# Fitting a helical minibinder to an ester cyclase

An oily surface bordered by charges poses a double problem: a binder must fit its nonpolar side chains closely while leaving the charged groups a partner or access to water. This site, on an ester cyclase from an Ignavibacteria bacterium, combines a helical patch rich in leucine and methionine with a stretch carrying phenylalanine, proline and aspartate.

Target sequence: MMTAQENEEIVRSIFRAINLGDFESALKFFDRNAESAIIPREHVYKGPEGFRQFLELRKSISSDVKYDVTNIVSCEDTVAAEYGLKGKNDGKYPFPGGDEFPPSGKNINLKCCDLIKIHNGKVISWKSYTDLVTVMRQIGILHELMHH

Starting binder, 67 residues: SREEEQKRAARRFMRNARRLFNKKKTKKEKEKFIARITYLFALVFPDVAEEVKEEFRALVEKLEAEA

Folding the sequences together gives this model.
Amino acid sequence: MMTAQENEEIVRSIFRAINLGDFESALKFFDRNAESAIIPREHVYKGPEGFRQFLELRKSISSDVKYDVTNIVSCEDTVAAEYGLKGKNDGKYPFPGGDEFPPSGKNINLKCCDLIKIHNGKVISWKSYTDLVTVMRQIGILHELMHH
Amino acid sequence: SREEEQKRAARRFMRNARRLFNKKKTKKEKEKFIARITYLFALVFPDVAEEVKEEFRALVEKLEAEA
Repeated sequence: MMTAQENEEIVRSIFRAINLGDFESALKFFDRNAESAIIPREHVYKGPEGFRQFLELRKSISSDVKYDVTNIVSCEDTVAAEYGLKGKNDGKYPFPGGDEFPPSGKNINLKCCDLIKIHNGKVISWKSYTDLVTVMRQIGILHELMHH
Repeated sequence: SREEEQKRAARRFMRNARRLFNKKKTKKEKEKFIARITYLFALVFPDVAEEVKEEFRALVEKLEAEA
């Protein structure tokens, strides 16, 4: 049986591993049937391999991406983590239908809130709530459509 | 009002979309652009008045026919 504080420490360890580039250490906390998603995107990432893809998507957009955790709260099996997602847009931004936007060279600074559920020391659900409109404005995708 | 500002912004989006579409040269570029603006409109203006959503759907139909 895991306490809310123990669950919180798992989440802190995951973010620490991610920020060090040690994805393998982070993935060890994931149940093989875990489901991860970036809301409002529709794709569901399955298991540790799925969460690797979740992480690789963000890293492909910004190779120096960092998760600047600013607050974590927990209750029962649920942890909520607020963080700044920060980095330079030095990679292509993927768009539905296979379209891609070229790297803008601009900085991303996005506030995120993730809801994480943990059972028996393993992550079973990881939902990242992300303001995609803000990131698209920061890297210039919306400029020509909104400001002319 | 907030509602009127949203309508104005959405209609500006549509005018800019028409202008940018007219600059596309190949069918593939036009099709990608239509898919792009359809996604972006829904993301940016989820709560805009239904009349404006109808205007956008009509625009997309016209652009599809021109592609």

The binder's first helix rests F13, N16 and L20 against target L145. Its second helix sets Y39, L40, L43 and V44 on the nonpolar surface, while R36 forms a salt bridge with target D99.

Every structure and binding outcome here is computed, with nothing measured. Each design adds mutations to the best binder so far, called the reference.

## Design 1

R12F, R19H, L40V and F45W together come out far behind in the prediction. In the reference, binder L40 lies against target F95, M136 and L142, and binder F45 meets target M146. The variant has no reliable pose, but valine may underfill the first space while tryptophan crowds the second.

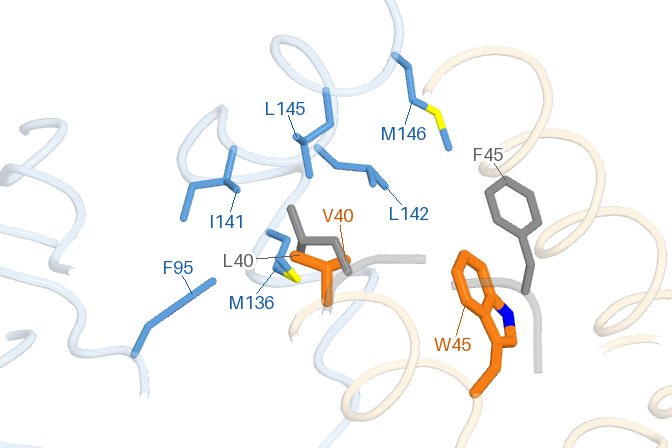
L40V and F45W near target F95, M136 and M146, with old side chains gray, new ones orange and target residues blue. Only one of the repeated predictions is pictured each time, with dashes for its possible hydrogen bonds; the text follows the consensus of the predictions, so the two can differ.

## Design 2

With R12K, L20I, Y39Q and V44A, computed binding goes down sharply. Binder Y39 ordinarily covers target F95 and P96, and binder V44 touches target L142 and M146. Glutamine and alanine offer less nonpolar surface, which may be why no convincing complex emerges.

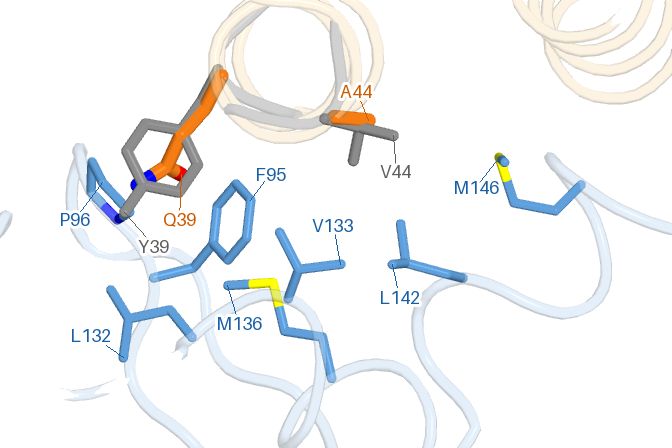
Y39Q and V44A, overlaid on the reference pose, near target F95, P96 and L142.

## Design 3

K32E with F45L is predicted to be very harmful. Binder K32 lies beside target D99, so glutamate could bring repulsion, while leucine may cover target M146 less well than phenylalanine. The variant's placement is uncertain, and neither effect is isolated.

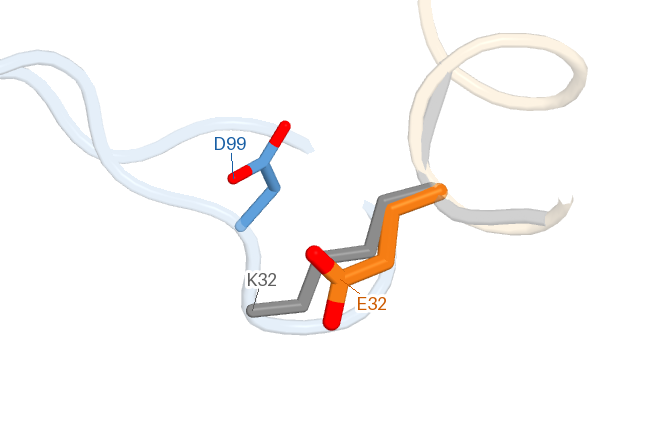
K32E beside target D99, superimposed on the reference pose.

## Design 4

R36E, Y39W and L40R make predicted binding much weaker. No dependable pose results, but the old contacts suggest why: glutamate cannot keep the salt bridge to target D99, and arginine would push a charge among target F95, M136 and L142.

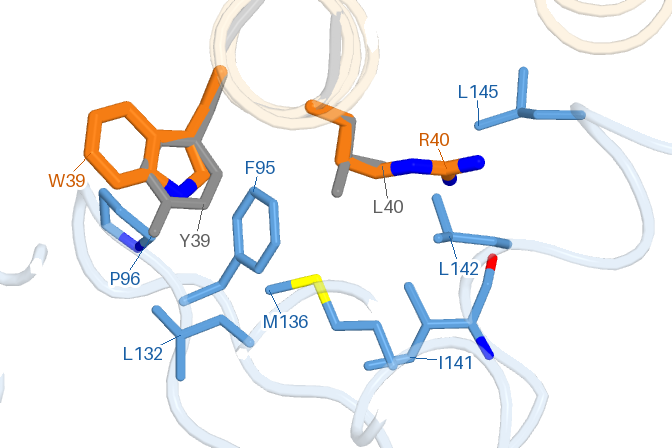
L40R and Y39W in the reference pose, near target F95, P96 and M136.

## Design 5

The combination F13Y, R36Q, I37T and L40F is far inferior by the score. Binder F13 and I37 both rest on target L145, where hydroxyl groups may be unwelcome. Glutamine also removes the charge facing target D99, and phenylalanine may overfill position 40, though there is no trustworthy pose to check.

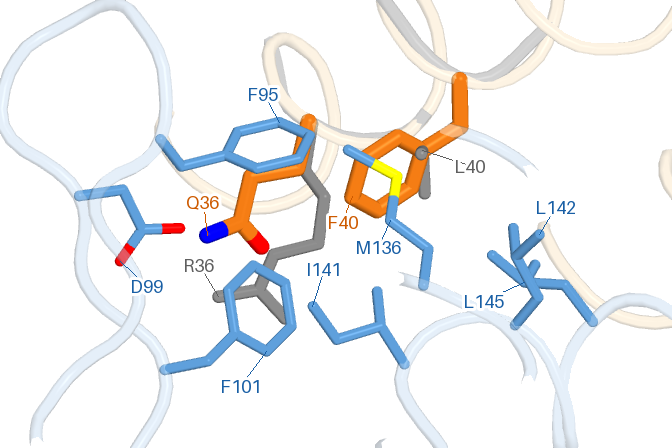
L40F and R36Q, overlaid on the reference pose, near target F95, D99 and M136.

## Design 6

Computed binding goes down steeply with R12Y, L20I, Y39K and L43K. In the reference, binder L43 contacts target V133 and M136, and binder Y39 covers target F95. Burying lysines there would mean stripping water from their charges, a plausible reason why the binder finds no clear position.

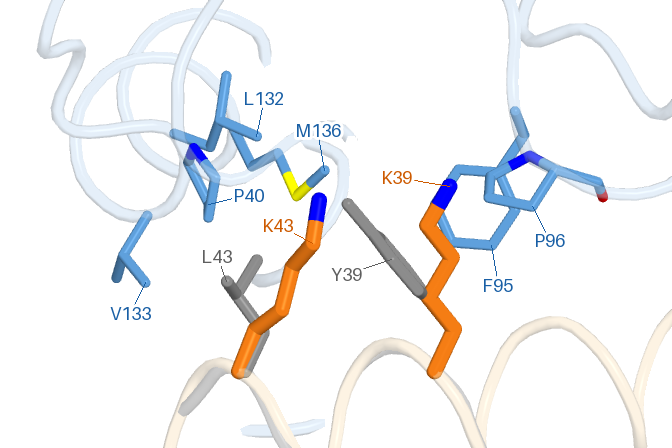
L43K and Y39K in the reference pose, near target F95, V133 and M136.

## Design 7

R12V, L20F, Y39K and L43K also come out far behind in the prediction, and the starting binder remains the reference. The pose is again unresolved. Different residues at binder positions 12 and 20 bring no rescue, casting suspicion on the shared lysines facing nonpolar surface.

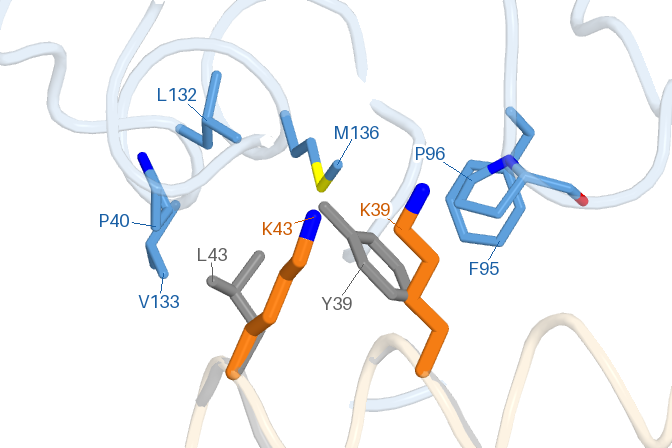
L43K and Y39K, superimposed on the reference pose, near target P96, L132 and M136.

## Design 8

With K7A and R36K, predicted binding is much stronger, and this design becomes the reference. Binder K36 keeps the salt bridge to target D99 and the contact with target F95, but leaves target F101. Binder R19 gains a hydrogen bond to the backbone of target E144.

Lysine may fit this edge better than the broader arginine. Position 7 makes no lasting target contact, but alanine could stabilize the first helix, so the credit cannot be assigned.

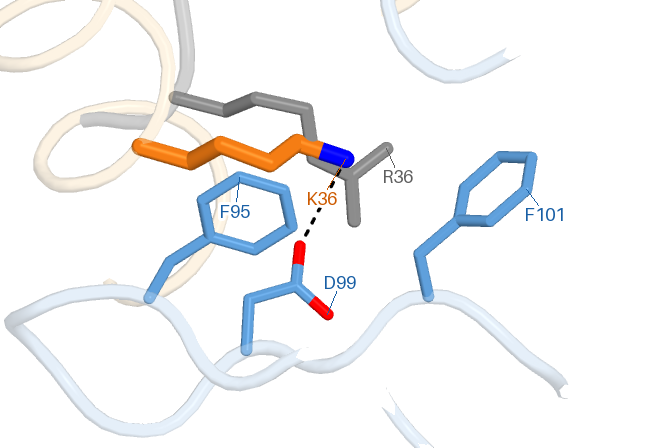
R36K beside target F95, D99 and F101.

## Design 9

E29A, L40I and L63M are predicted to be helpful together, and all carry forward. Binder I40 retains target F95 and M136 but gives up target L142. Nearby, binder V44 picks up target V133 and M146, while binder L43 loses target V133 and M136.

Isoleucine branches closer to the backbone than leucine and may reseat the second helix. Positions 29 and 63 lie off the interface but could contribute indirectly.

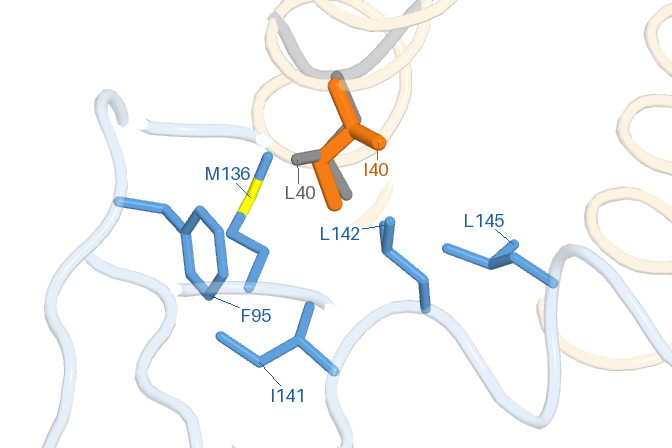
L40I among target F95, M136 and L142.

## Design 10

F13L, L20H and K36R give a design that is far inferior by the score. Binder F13 and L20 flank target L145, and a smaller leucine and more polar histidine may loosen that grip. Arginine at 36 is compatible with the starting complex, so its return seems unlikely to explain the lack of a credible pose by itself.

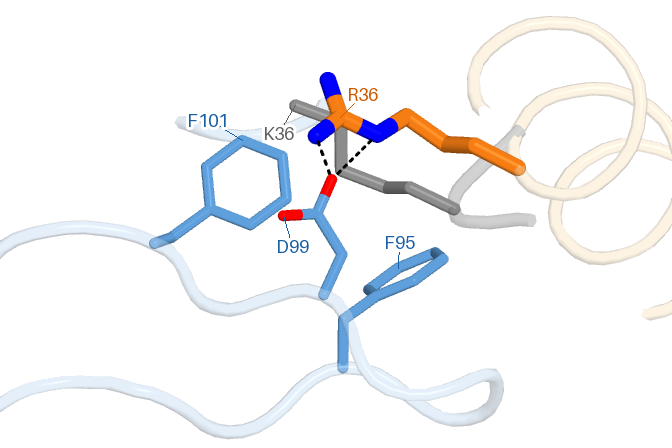
K36R near target F95, D99 and F101.

## Design 11

After I40V and V44I, computed binding goes down. Binder V40 still reaches target F95 and M136. Binder I44 keeps target L142 but loses target V133 and M146, the latter now touched by binder F13. Both swaps preserve nonpolar character, suggesting that shape matters here too.

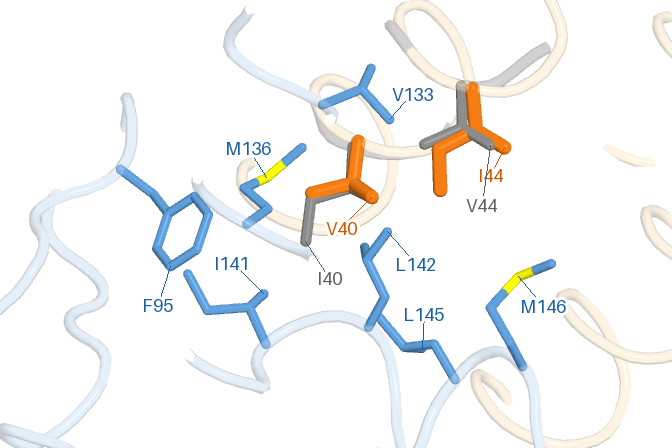
I40V and V44I near target F95, V133, L142 and M146.

## Design 12

K36M, I40L, V48I and M63L are predicted to be very harmful. Methionine resembles lysine in length but cannot form the salt bridge to target D99. Since earlier references carry leucine at 40 and 63, and binder V48 has no persistent target contact, the missing charge is a reasonable suspect for the unresolved pose.

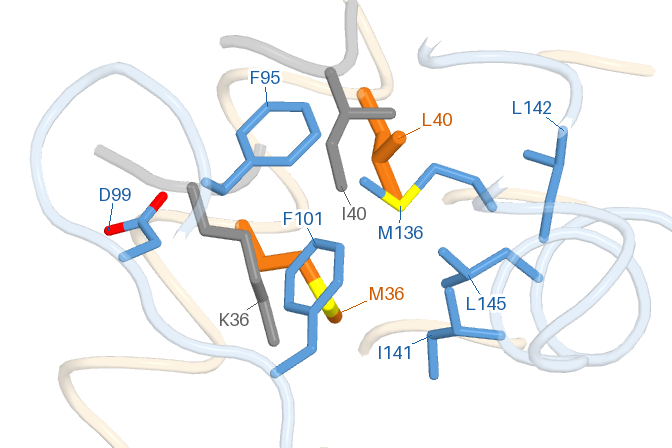
K36M and I40L near target F95, D99 and M136.

## Design 13

Predicted binding is much weaker with L20R, K32I, K36I and I40V. Both binder lysines beside target D99 disappear, and a charge replaces the leucine against target E144 and L145. Either change could contribute, as the variant cannot be placed reliably.

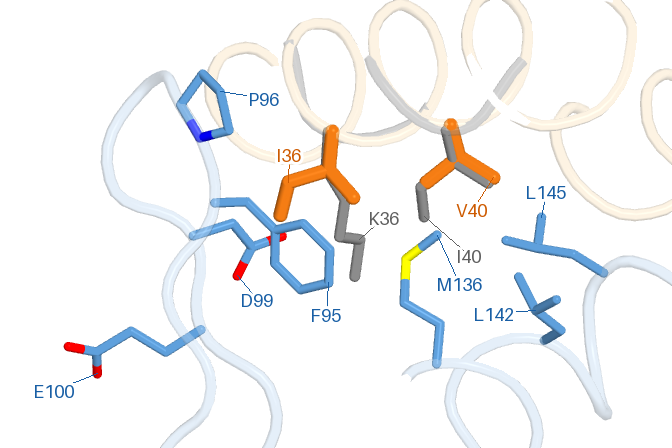
I40V and K36I, overlaid on the reference pose, near target F95, D99 and M136.

## Design 14

A35V, T38Q, A42S and A67V come out ahead in the prediction, giving a new reference. Binder A35 only grazes target P96 and G97, whereas valine sits against them, plausibly filling a gap. The other mutated positions make no sustained target contact, although their contribution cannot be excluded.

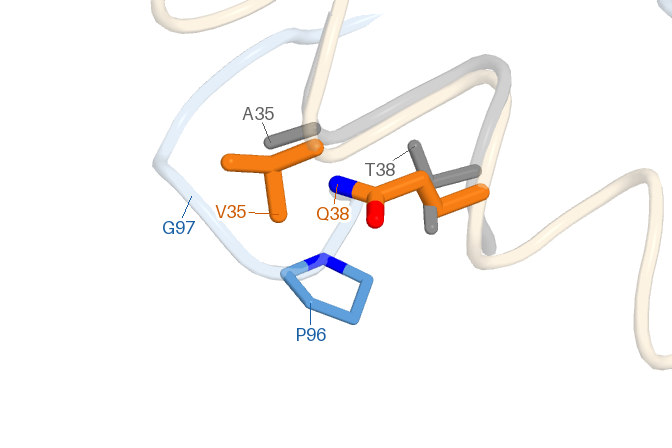
A35V and T38Q with target P96 and G97.

## Design 15

The set L20I, I40H, L43I and V44I is far inferior by the score. In the reference, binder I40 meets target F95, M136 and L145, an oily setting for a polar histidine. Binder L43 now touches target P40, L132 and M136, a fit that altered branching could disturb. Without a firm pose, both explanations are tentative.

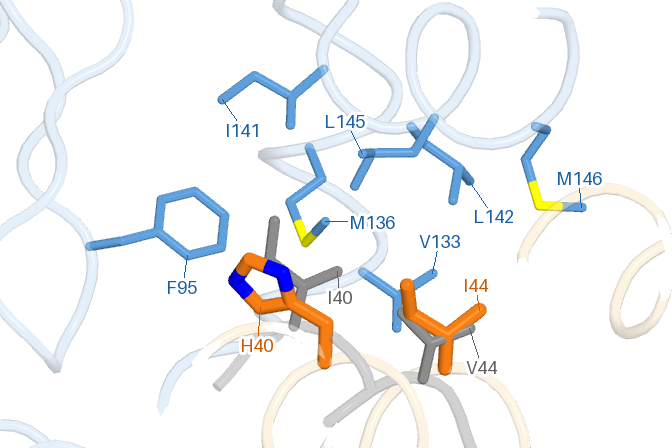
I40H and V44I near target F95, M136 and L142.

## Design 16

With L20V, K32P, I37R and I40E, computed binding goes down sharply. Glutamate would face target F95 and M136, arginine would sit near target L145, and proline could disrupt the binder's second helix. Any of these might explain why no well-defined complex appears.

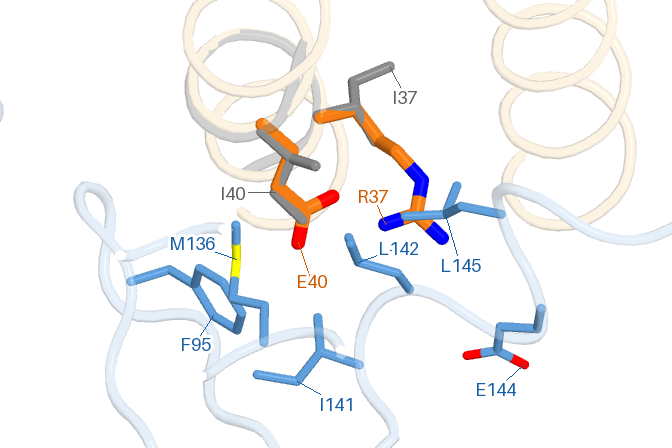
I40E and I37R in the reference pose, near target F95, M136 and L145.

## What the target asks of a binder

Design 14 is the best overall, far superior to the start by the score and with a confidently predicted interface. It carries K7A, E29A, A35V, R36K, T38Q, L40I, A42S, L63M and A67V.

Final sequence: SREEEQARAARRFMRNARRLFNKKKTKKAKEKFIVKIQYIFSLVFPDVAEEVKEEFRALVEKMEAEV

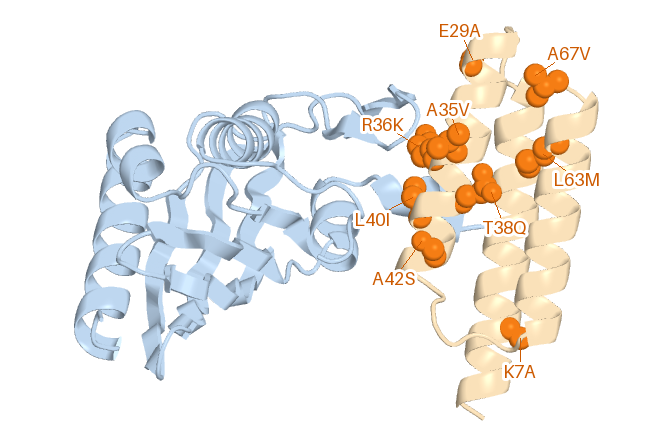
The final complex, with the target pale blue, the binder pale orange and side chains that differ from the start as orange spheres.

The predictions favor a closely fitted nonpolar face on the binder's second helix: V35 against target P96 and G97, I40 against target F95 and M136, and L43 and V44 on the helical patch. Binder Y39 lays its ring on target F95 and P96 and hydrogen-bonds to target R41. At the edge, they favor positive charge near target D99, supplied by binder K32 and K36.

On the binder's first helix, nonpolar F13 and L20 hold target L145, while R12 and N16 hydrogen-bond to the target backbone at M146 and L145, respectively. Binder F45 covers target M146 from a loop.

Because the mutations come in groups, these preferences remain inferences. The predictions argue against charged or strongly polar replacements at binder positions 39, 40 and 43, against removing the positive charge beside target D99, and against treating similar nonpolar side chains as interchangeable at 40 and 44.